How does a binder grip a surface where greasy and polar groups sit side by side? At this site, on an HMA domain-containing protein from a Verrucomicrobiota bacterium, helix and loops present methionine, tyrosine and proline alongside asparagine and glutamate. Our binder, a nanobody, has to cover the nonpolar groups without leaving the polar ones short of partners.

Here is the target: MKRTLFSIAVLLAFALAGCRREDVRTLTLELPGISPQETNKISAALSPYSGVKKDSFRWDFARGTLTLAYDSMQIAGANIRMAIEETGVRVVWPKKTEKRAGH

And here is the starting nanobody: QVKLQESGGGLVQPGESLTLSCAVSVRDLEIFFLGWYRQAPGKQREMVASISKSGYTDYLDSVKGRFTVSRDNTKNTVKLQMNSLKPEDTAIYYCNALIRPGGTINAYWGQGTQVTVSS

Modelled complex:
Amino acid sequence: MKRTLFSIAVLLAFALAGCRREDVRTLTLELPGISPQETNKISAALSPYSGVKKDSFRWDFARGTLTLAYDSMQIAGANIRMAIEETGVRVVWPKKTEKRAGH
Amino acid sequence: QVKLQESGGGLVQPGESLTLSCAVSVRDLEIFFLGWYRQAPGKQREMVASISKSGYTDYLDSVKGRFTVSRDNTKNTVKLQMNSLKPEDTAIYYCNALIRPGGTINAYWGQGTQVTVSS
């Protein structure tokens, strides 16, 4: 009984010491017409965010996409998209539910 | 020294409304994003709504059209108007802020406020 309680306390102390969790996810952003000259602007806008994995950036200029990894415990994909939009770069948001309304 | 304080949670019936509020205690720091996450028992935390400094917003698909996020940059507050509440909206709601106190923009969290929707 005492050894079991001691072992549980040691395991909890280890869990507390390593309590920082990451939930790394991948995001592909559609940036129509993005040029190599605009990559520095986007990288500069995202570089301050601790949740963005800057070494993960993959550019595809033929398709106009940026793929990156981020820690969802630190930042949402929506924040990344909005941070890029605030630089003046157009980002295509994924269509969710609404089709184009036939007005 | 960043502190986030939620208020406005409670017990309501389906179809009712609640307004959550969160005050962010900062001195002369820019708040890049404010938002709301929720976590139901046994589920992962999920972003419900977020709003940028310039007013861009995004929402979890299941709350679109029912929930509205807003911020007051002079008071450093964020609100979540929750209309047409459903039992599946039952969760602890956490205020979230992305703030740059030094070289990097980091996430800061409130302690959470319980929202319970039951018949």

Structures and outcomes alike come from computation, so treat them as plausible predictions that no experiment has checked. Numbering runs sequentially along each chain, with no antibody scheme. We compare each candidate with the parent sequence, meaning the best design so far.

## Candidate 1

We change phenylalanine 32 to alanine and serine 54 to lysine, and the modelled interface improves. Position 32 only grazes the target's Tyr49 either way, while position 54 trades a hydrogen bond with target Glu86 for packing against it. Lysine's positive charge may suit that acidic neighbour, but we cannot yet divide the credit. Both replacements are carried forward.

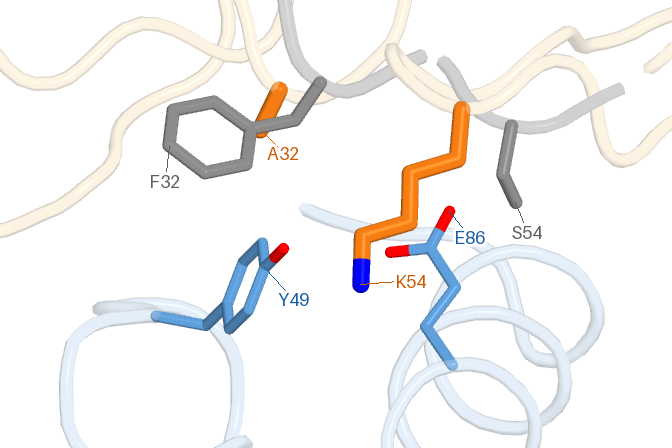
Phenylalanine 32 to alanine and serine 54 to lysine, with old side chains gray, new ones orange, and target Tyr49 and Glu86 blue. Throughout, dashed lines are the polar contacts of just the one model drawn; the text follows the consensus of the predictions, so the two can differ.

## Candidate 2

With tyrosine 56 to leucine and glycine 103 to arginine, the modelled interface improves again. Leu56 still rests on the target's Met82 and Glu86, though it gives up Glu85. Arg103 brushes target Pro48, where glycine had no lasting contact. Either replacement could be responsible, and both enter the parent sequence.

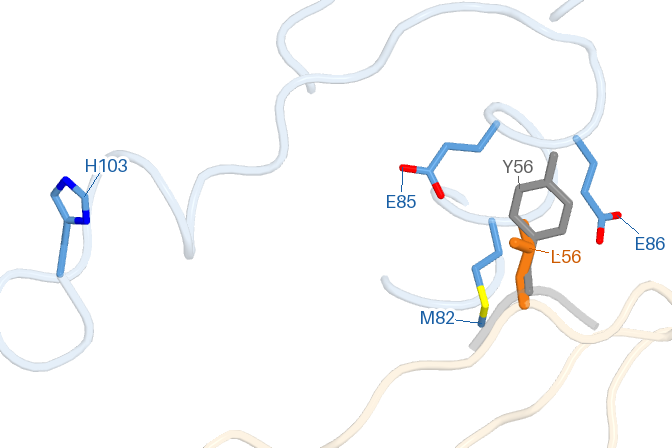
Tyrosine 56 to leucine, beside target Met82, Glu85 and Glu86.

## Candidate 3

Changing phenylalanine 33 to isoleucine makes the modelled interface deteriorate. The ring, in CDR1, lies against the target's Tyr49, Asn79 and Met82; isoleucine reaches only Asn79. The binder's Ser50 and Ser52 pick up contact with Met82, but apparently cannot make up for the ring's fit. We keep the parent sequence.

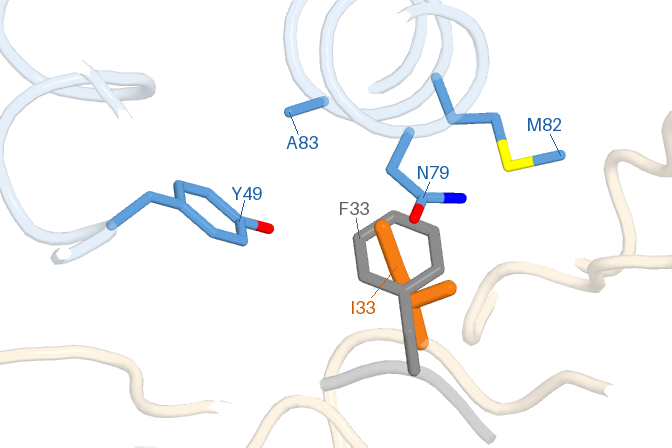
Phenylalanine 33 to isoleucine, among target Tyr49, Asn79 and Met82.

## Candidate 4

Next come phenylalanine 33 to leucine and arginine 100 to histidine, and the modelled interface deteriorates sharply. In the parent sequence, Phe33 sits among the target residues we just met, and Arg100 leans on target Pro48. This candidate cannot be placed reliably, so we discard it without new contacts to interpret.

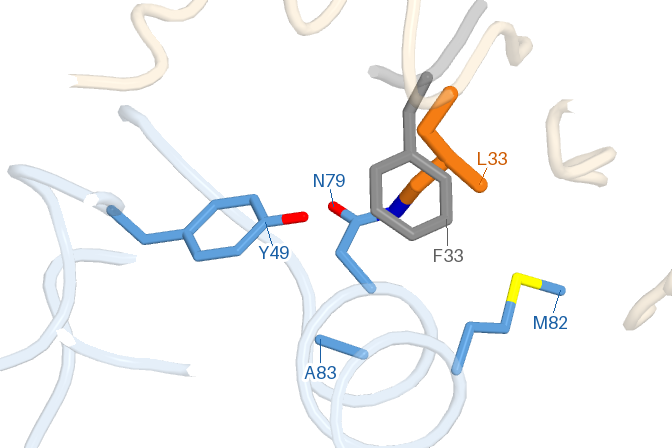
Phenylalanine 33 to leucine, with target Tyr49, Asn79 and Met82.

## Candidate 5

The pairing of leucine 56 to proline with isoleucine 105 to proline makes the modelled interface deteriorate. Ile105, in CDR3, forms backbone hydrogen bonds with the target's Pro48 and Ser50. Proline, which has no backbone NH to donate, merely skims Ser50. Pro56 also loosens contact with target Met82 and Glu86, and the whole binder shifts. Either loss could matter, and neither replacement stays.

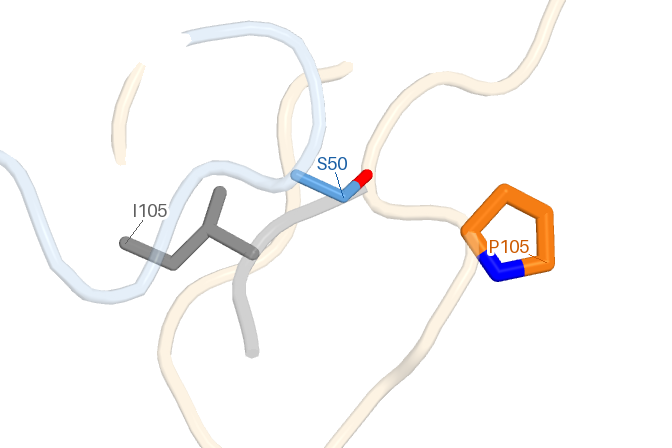
Isoleucine 105 to proline near target Ser50, with the old binder overlaid on the new pose.

## Candidate 6

When we change serine 52 to arginine, the modelled interface deteriorates badly. Serine's hydrogen bond to target Glu86 becomes a salt bridge, and arginine also bonds to target Tyr49. That sounds attractive, but the binder's Leu56 loses Glu86 and new framework contacts appear. Perhaps accommodating the long side chain disturbs the wider fit. Ser52 remains.

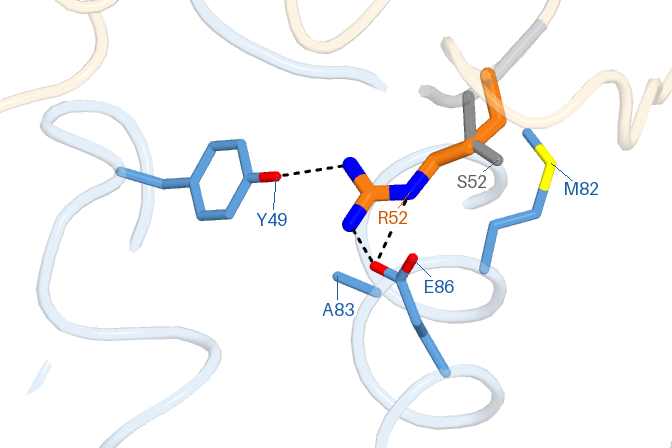
Serine 52 to arginine, with target Tyr49, Met82 and Glu86.

## Candidate 7

Here we take lysine 54 to serine and leucine 98 to asparagine; the modelled interface deteriorates. Ser54 regains its hydrogen bond to target Glu86. Position 98 exchanges packing against the target's Tyr49, Ile75 and Asn79 for hydrogen bonds to Asn79 and the Gln74 backbone. These contacts do not identify the culprit, and the parent sequence stands.

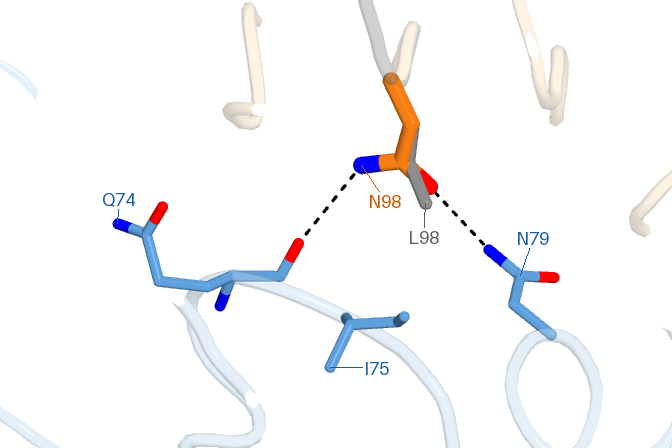
Leucine 98 to asparagine near target Gln74, Ile75 and Asn79, with the old binder superimposed on the new pose.

## Candidate 8

Now take leucine 98 to asparagine alone: the modelled interface is essentially unchanged. The same hydrogen bonds to target Gln74 and Asn79 appear, and seem to repay the lost packing. That points to the removal of Lys54 as the likely cost in the previous candidate. We keep Leu98.

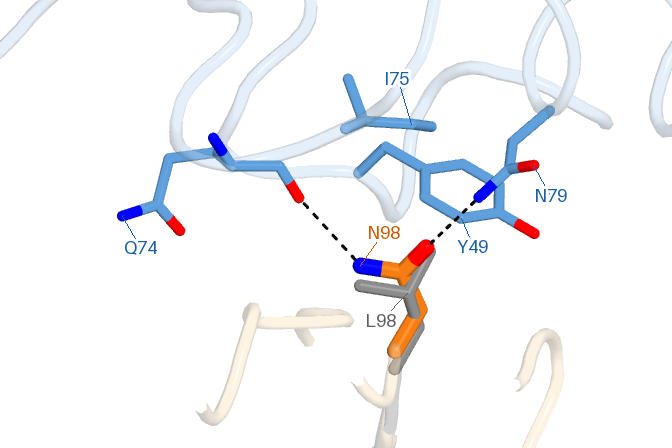
Leucine 98 to asparagine, beside target Tyr49, Gln74, Ile75 and Asn79.

## Candidate 9

After leucine 56 to valine and alanine 107 to threonine, the modelled interface deteriorates. Thr107 adds a hydrogen bond to the target's Gln74 backbone. The shorter Val56 holds target Met82 but loses Glu86, as do the binder's Ser52 and Lys54. Releasing that glutamate plausibly outweighs the new bond, and we drop both replacements.

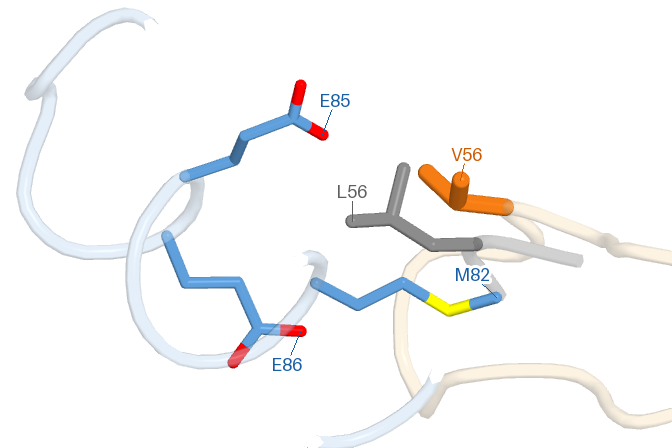
Leucine 56 to valine, facing target Met82, Glu85 and Glu86.

## Candidate 10

We change phenylalanine 33 to tyrosine, and the modelled interface deteriorates severely. The ring keeps its partners and gains hydrogen bonds to the backbone of target Asn79 and Ala83, while the binder's Lys54 slips off Glu86. The contacts hardly explain so large a loss; possibly this spot is too snug for an added hydroxyl. Phe33 stays.

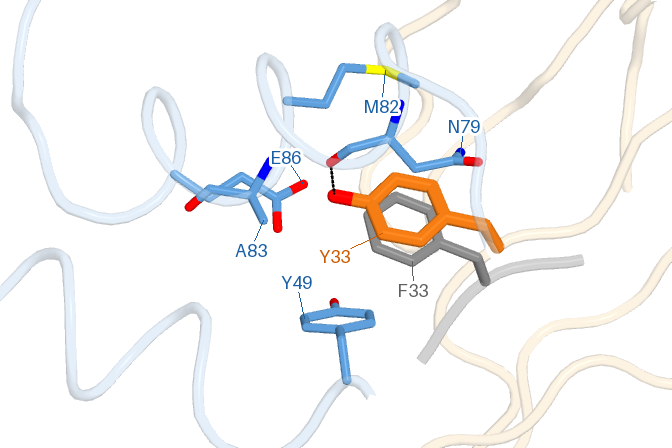
Phenylalanine 33 to tyrosine, among target Tyr49, Asn79, Met82 and Ala83.

## Candidate 11

Combining alanine 32 to lysine with leucine 56 to tyrosine causes the modelled interface to deteriorate. Position 32 remains at the fringe of target Tyr49. Tyr56 only grazes target Met82, and Glu86 loses its contacts with binder positions 52, 54 and 56. Again the glutamate seems important, and we retain the parent sequence.

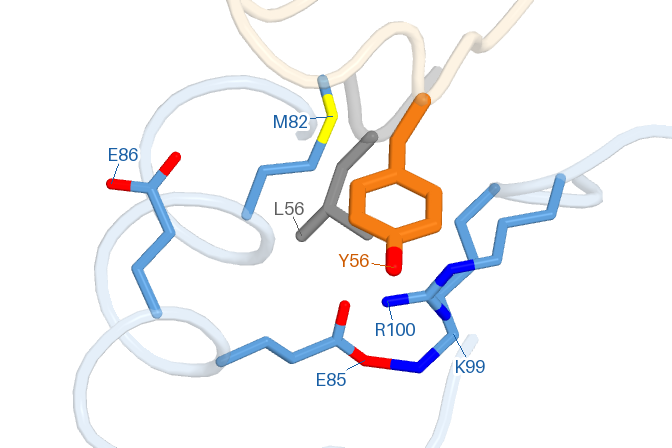
Leucine 56 to tyrosine, near target Met82, Glu85 and Glu86.

## Candidate 12

This candidate carries phenylalanine 33 to leucine and arginine 103 to methionine, and its modelled interface deteriorates greatly. Leu33 meets the same target residues as the ring, and Met103 brushes target Pro48 as arginine does. The contacts offer no explanation, although the other results at position 33 suggest that exact shape matters. Neither replacement is kept.

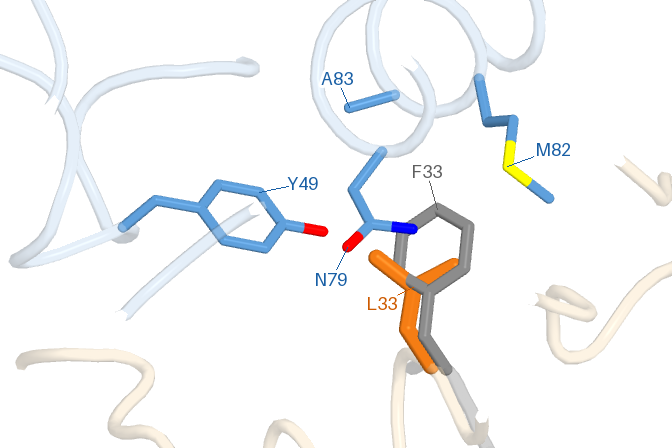
Phenylalanine 33 to leucine, beside target Tyr49, Asn79, Met82 and Ala83.

## Candidate 13

With lysine 54 to tyrosine and alanine 107 to tyrosine, the modelled interface deteriorates steeply. Tyr54 still lies against target Glu86, and Tyr107 extends beyond target Gln74 to Met73. The cost may be lost charge at 54, added bulk at 107, or both. The parent sequence stays.

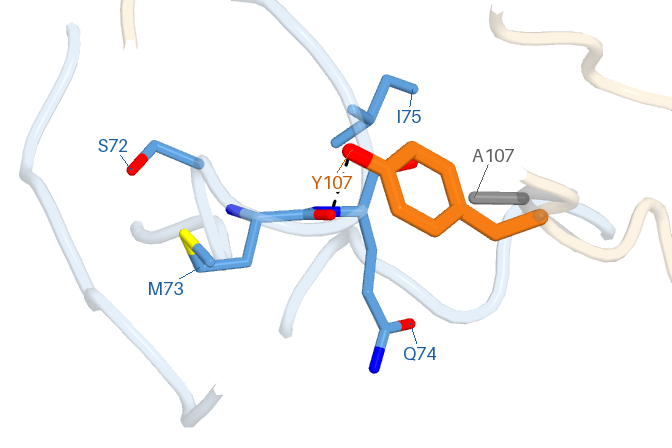
Alanine 107 to tyrosine near target Met73 and Gln74, with the old binder overlaid on the new pose.

## Candidate 14

We try isoleucine 105 to tryptophan with asparagine 106 to serine, and see the modelled interface deteriorate sharply. Trp105 preserves the backbone bonds and the packing against target Pro48 and Tyr49, but Ser106 loses asparagine's hydrogen bond to target Ser50. That loss is a reasonable suspect, as is tryptophan's size. We set both aside.

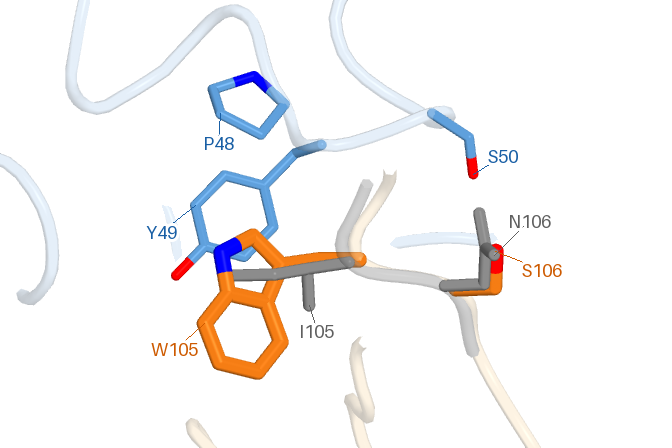
Isoleucine 105 to tryptophan and asparagine 106 to serine at target Pro48, Tyr49 and Ser50, with the old binder laid over the new pose.

## Candidate 15

Changing threonine 104 to glutamine leaves the modelled interface much as it was. Threonine skims the target's Pro48 and Ser50, whereas glutamine settles against Ser50. This peripheral contact seems to add little, so Thr104 remains.

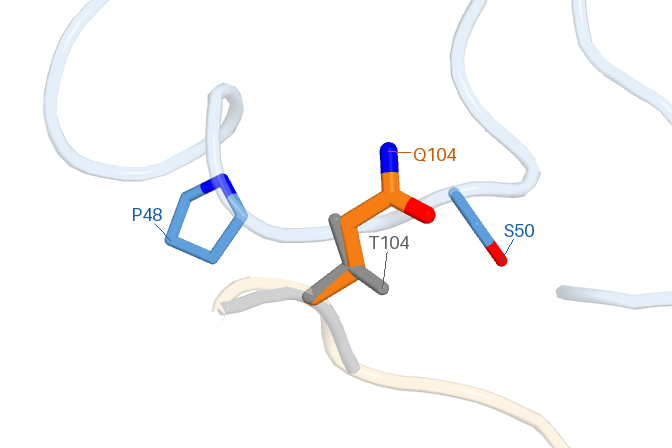
Threonine 104 to glutamine, alongside target Pro48 and Ser50.

## Candidate 16

When we change aspartate 58 to tyrosine, the modelled interface improves. Aspartate touches the target's Ala78 and forms salt bridges with Arg81 and Lys95. Tyrosine gives up those bridges and spreads across Ala78, Met82 and Trp93. Elsewhere, the binder's Ala32 closes on target Tyr49, while its Met47 leaves Ala78. Covering this nonpolar patch is probably worth more than ion pairs that must compete with water. We keep the replacement.

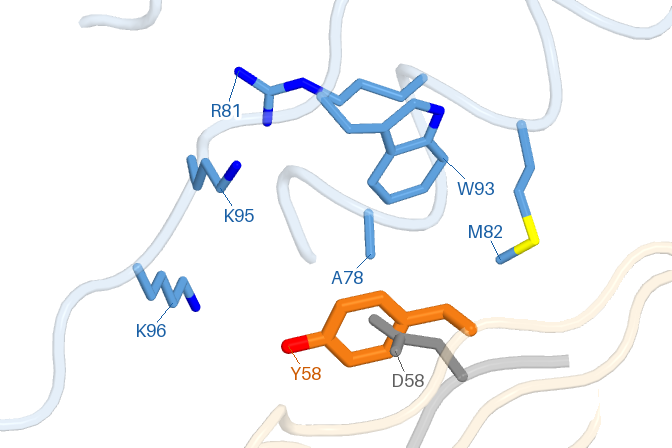
Aspartate 58 to tyrosine, with target Ala78, Arg81, Met82, Trp93 and Lys95.

## What this target wants

Candidate 16 is the best design overall, with a confidently predicted interface that is much improved over the start. It carries Ala32, Lys54, Leu56, Tyr58 and Arg103.

Its sequence is: QVKLQESGGGLVQPGESLTLSCAVSVRDLEIAFLGWYRQAPGKQREMVASISKKGLTYYLDSVKGRFTVSRDNTKNTVKLQMNSLKPEDTAIYYCNALIRPGRTINAYWGQGTQVTVSS

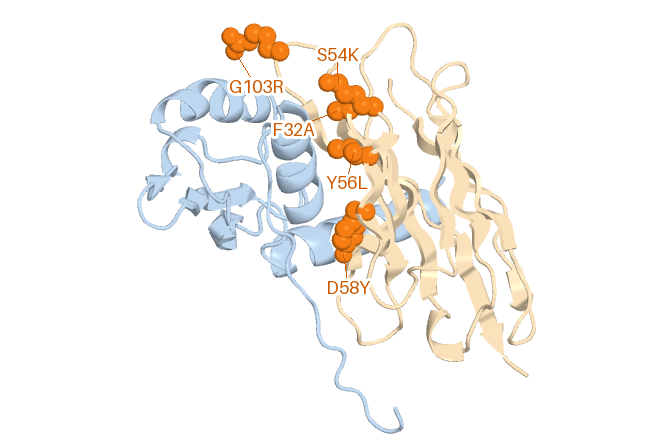
The final complex, with the target pale blue, the binder pale orange, and side chains that differ from the start as orange spheres.

The predictions favor phenylalanine at binder position 33, fitted among the target's Tyr49, Asn79 and Met82, and tyrosine at 58, covering Ala78, Met82 and Trp93. Around target Glu86, they favor a small hydrogen-bonding serine at 52, lysine at 54 and leucine at 56. Target Asn79 takes a hydrogen bond from the binder's Ser50, and accepts either leucine or asparagine at 98.

Along the target loop from Pro48 to Ser50, the favored binder offers the backbone and nonpolar side chain of Ile105, with a hydrogen bond from Asn106.

The predictions argue against reshaping Phe33, putting arginine at 52, or loosening the hold on Glu86. Proline at 56 and 105, and bulky rings at 105 and 107, are also suspect, though they appear only in paired replacements. Above all, an extra hydrogen bond or salt bridge does not guarantee a better modelled interface here, where the fit of the side chain seems to count for more.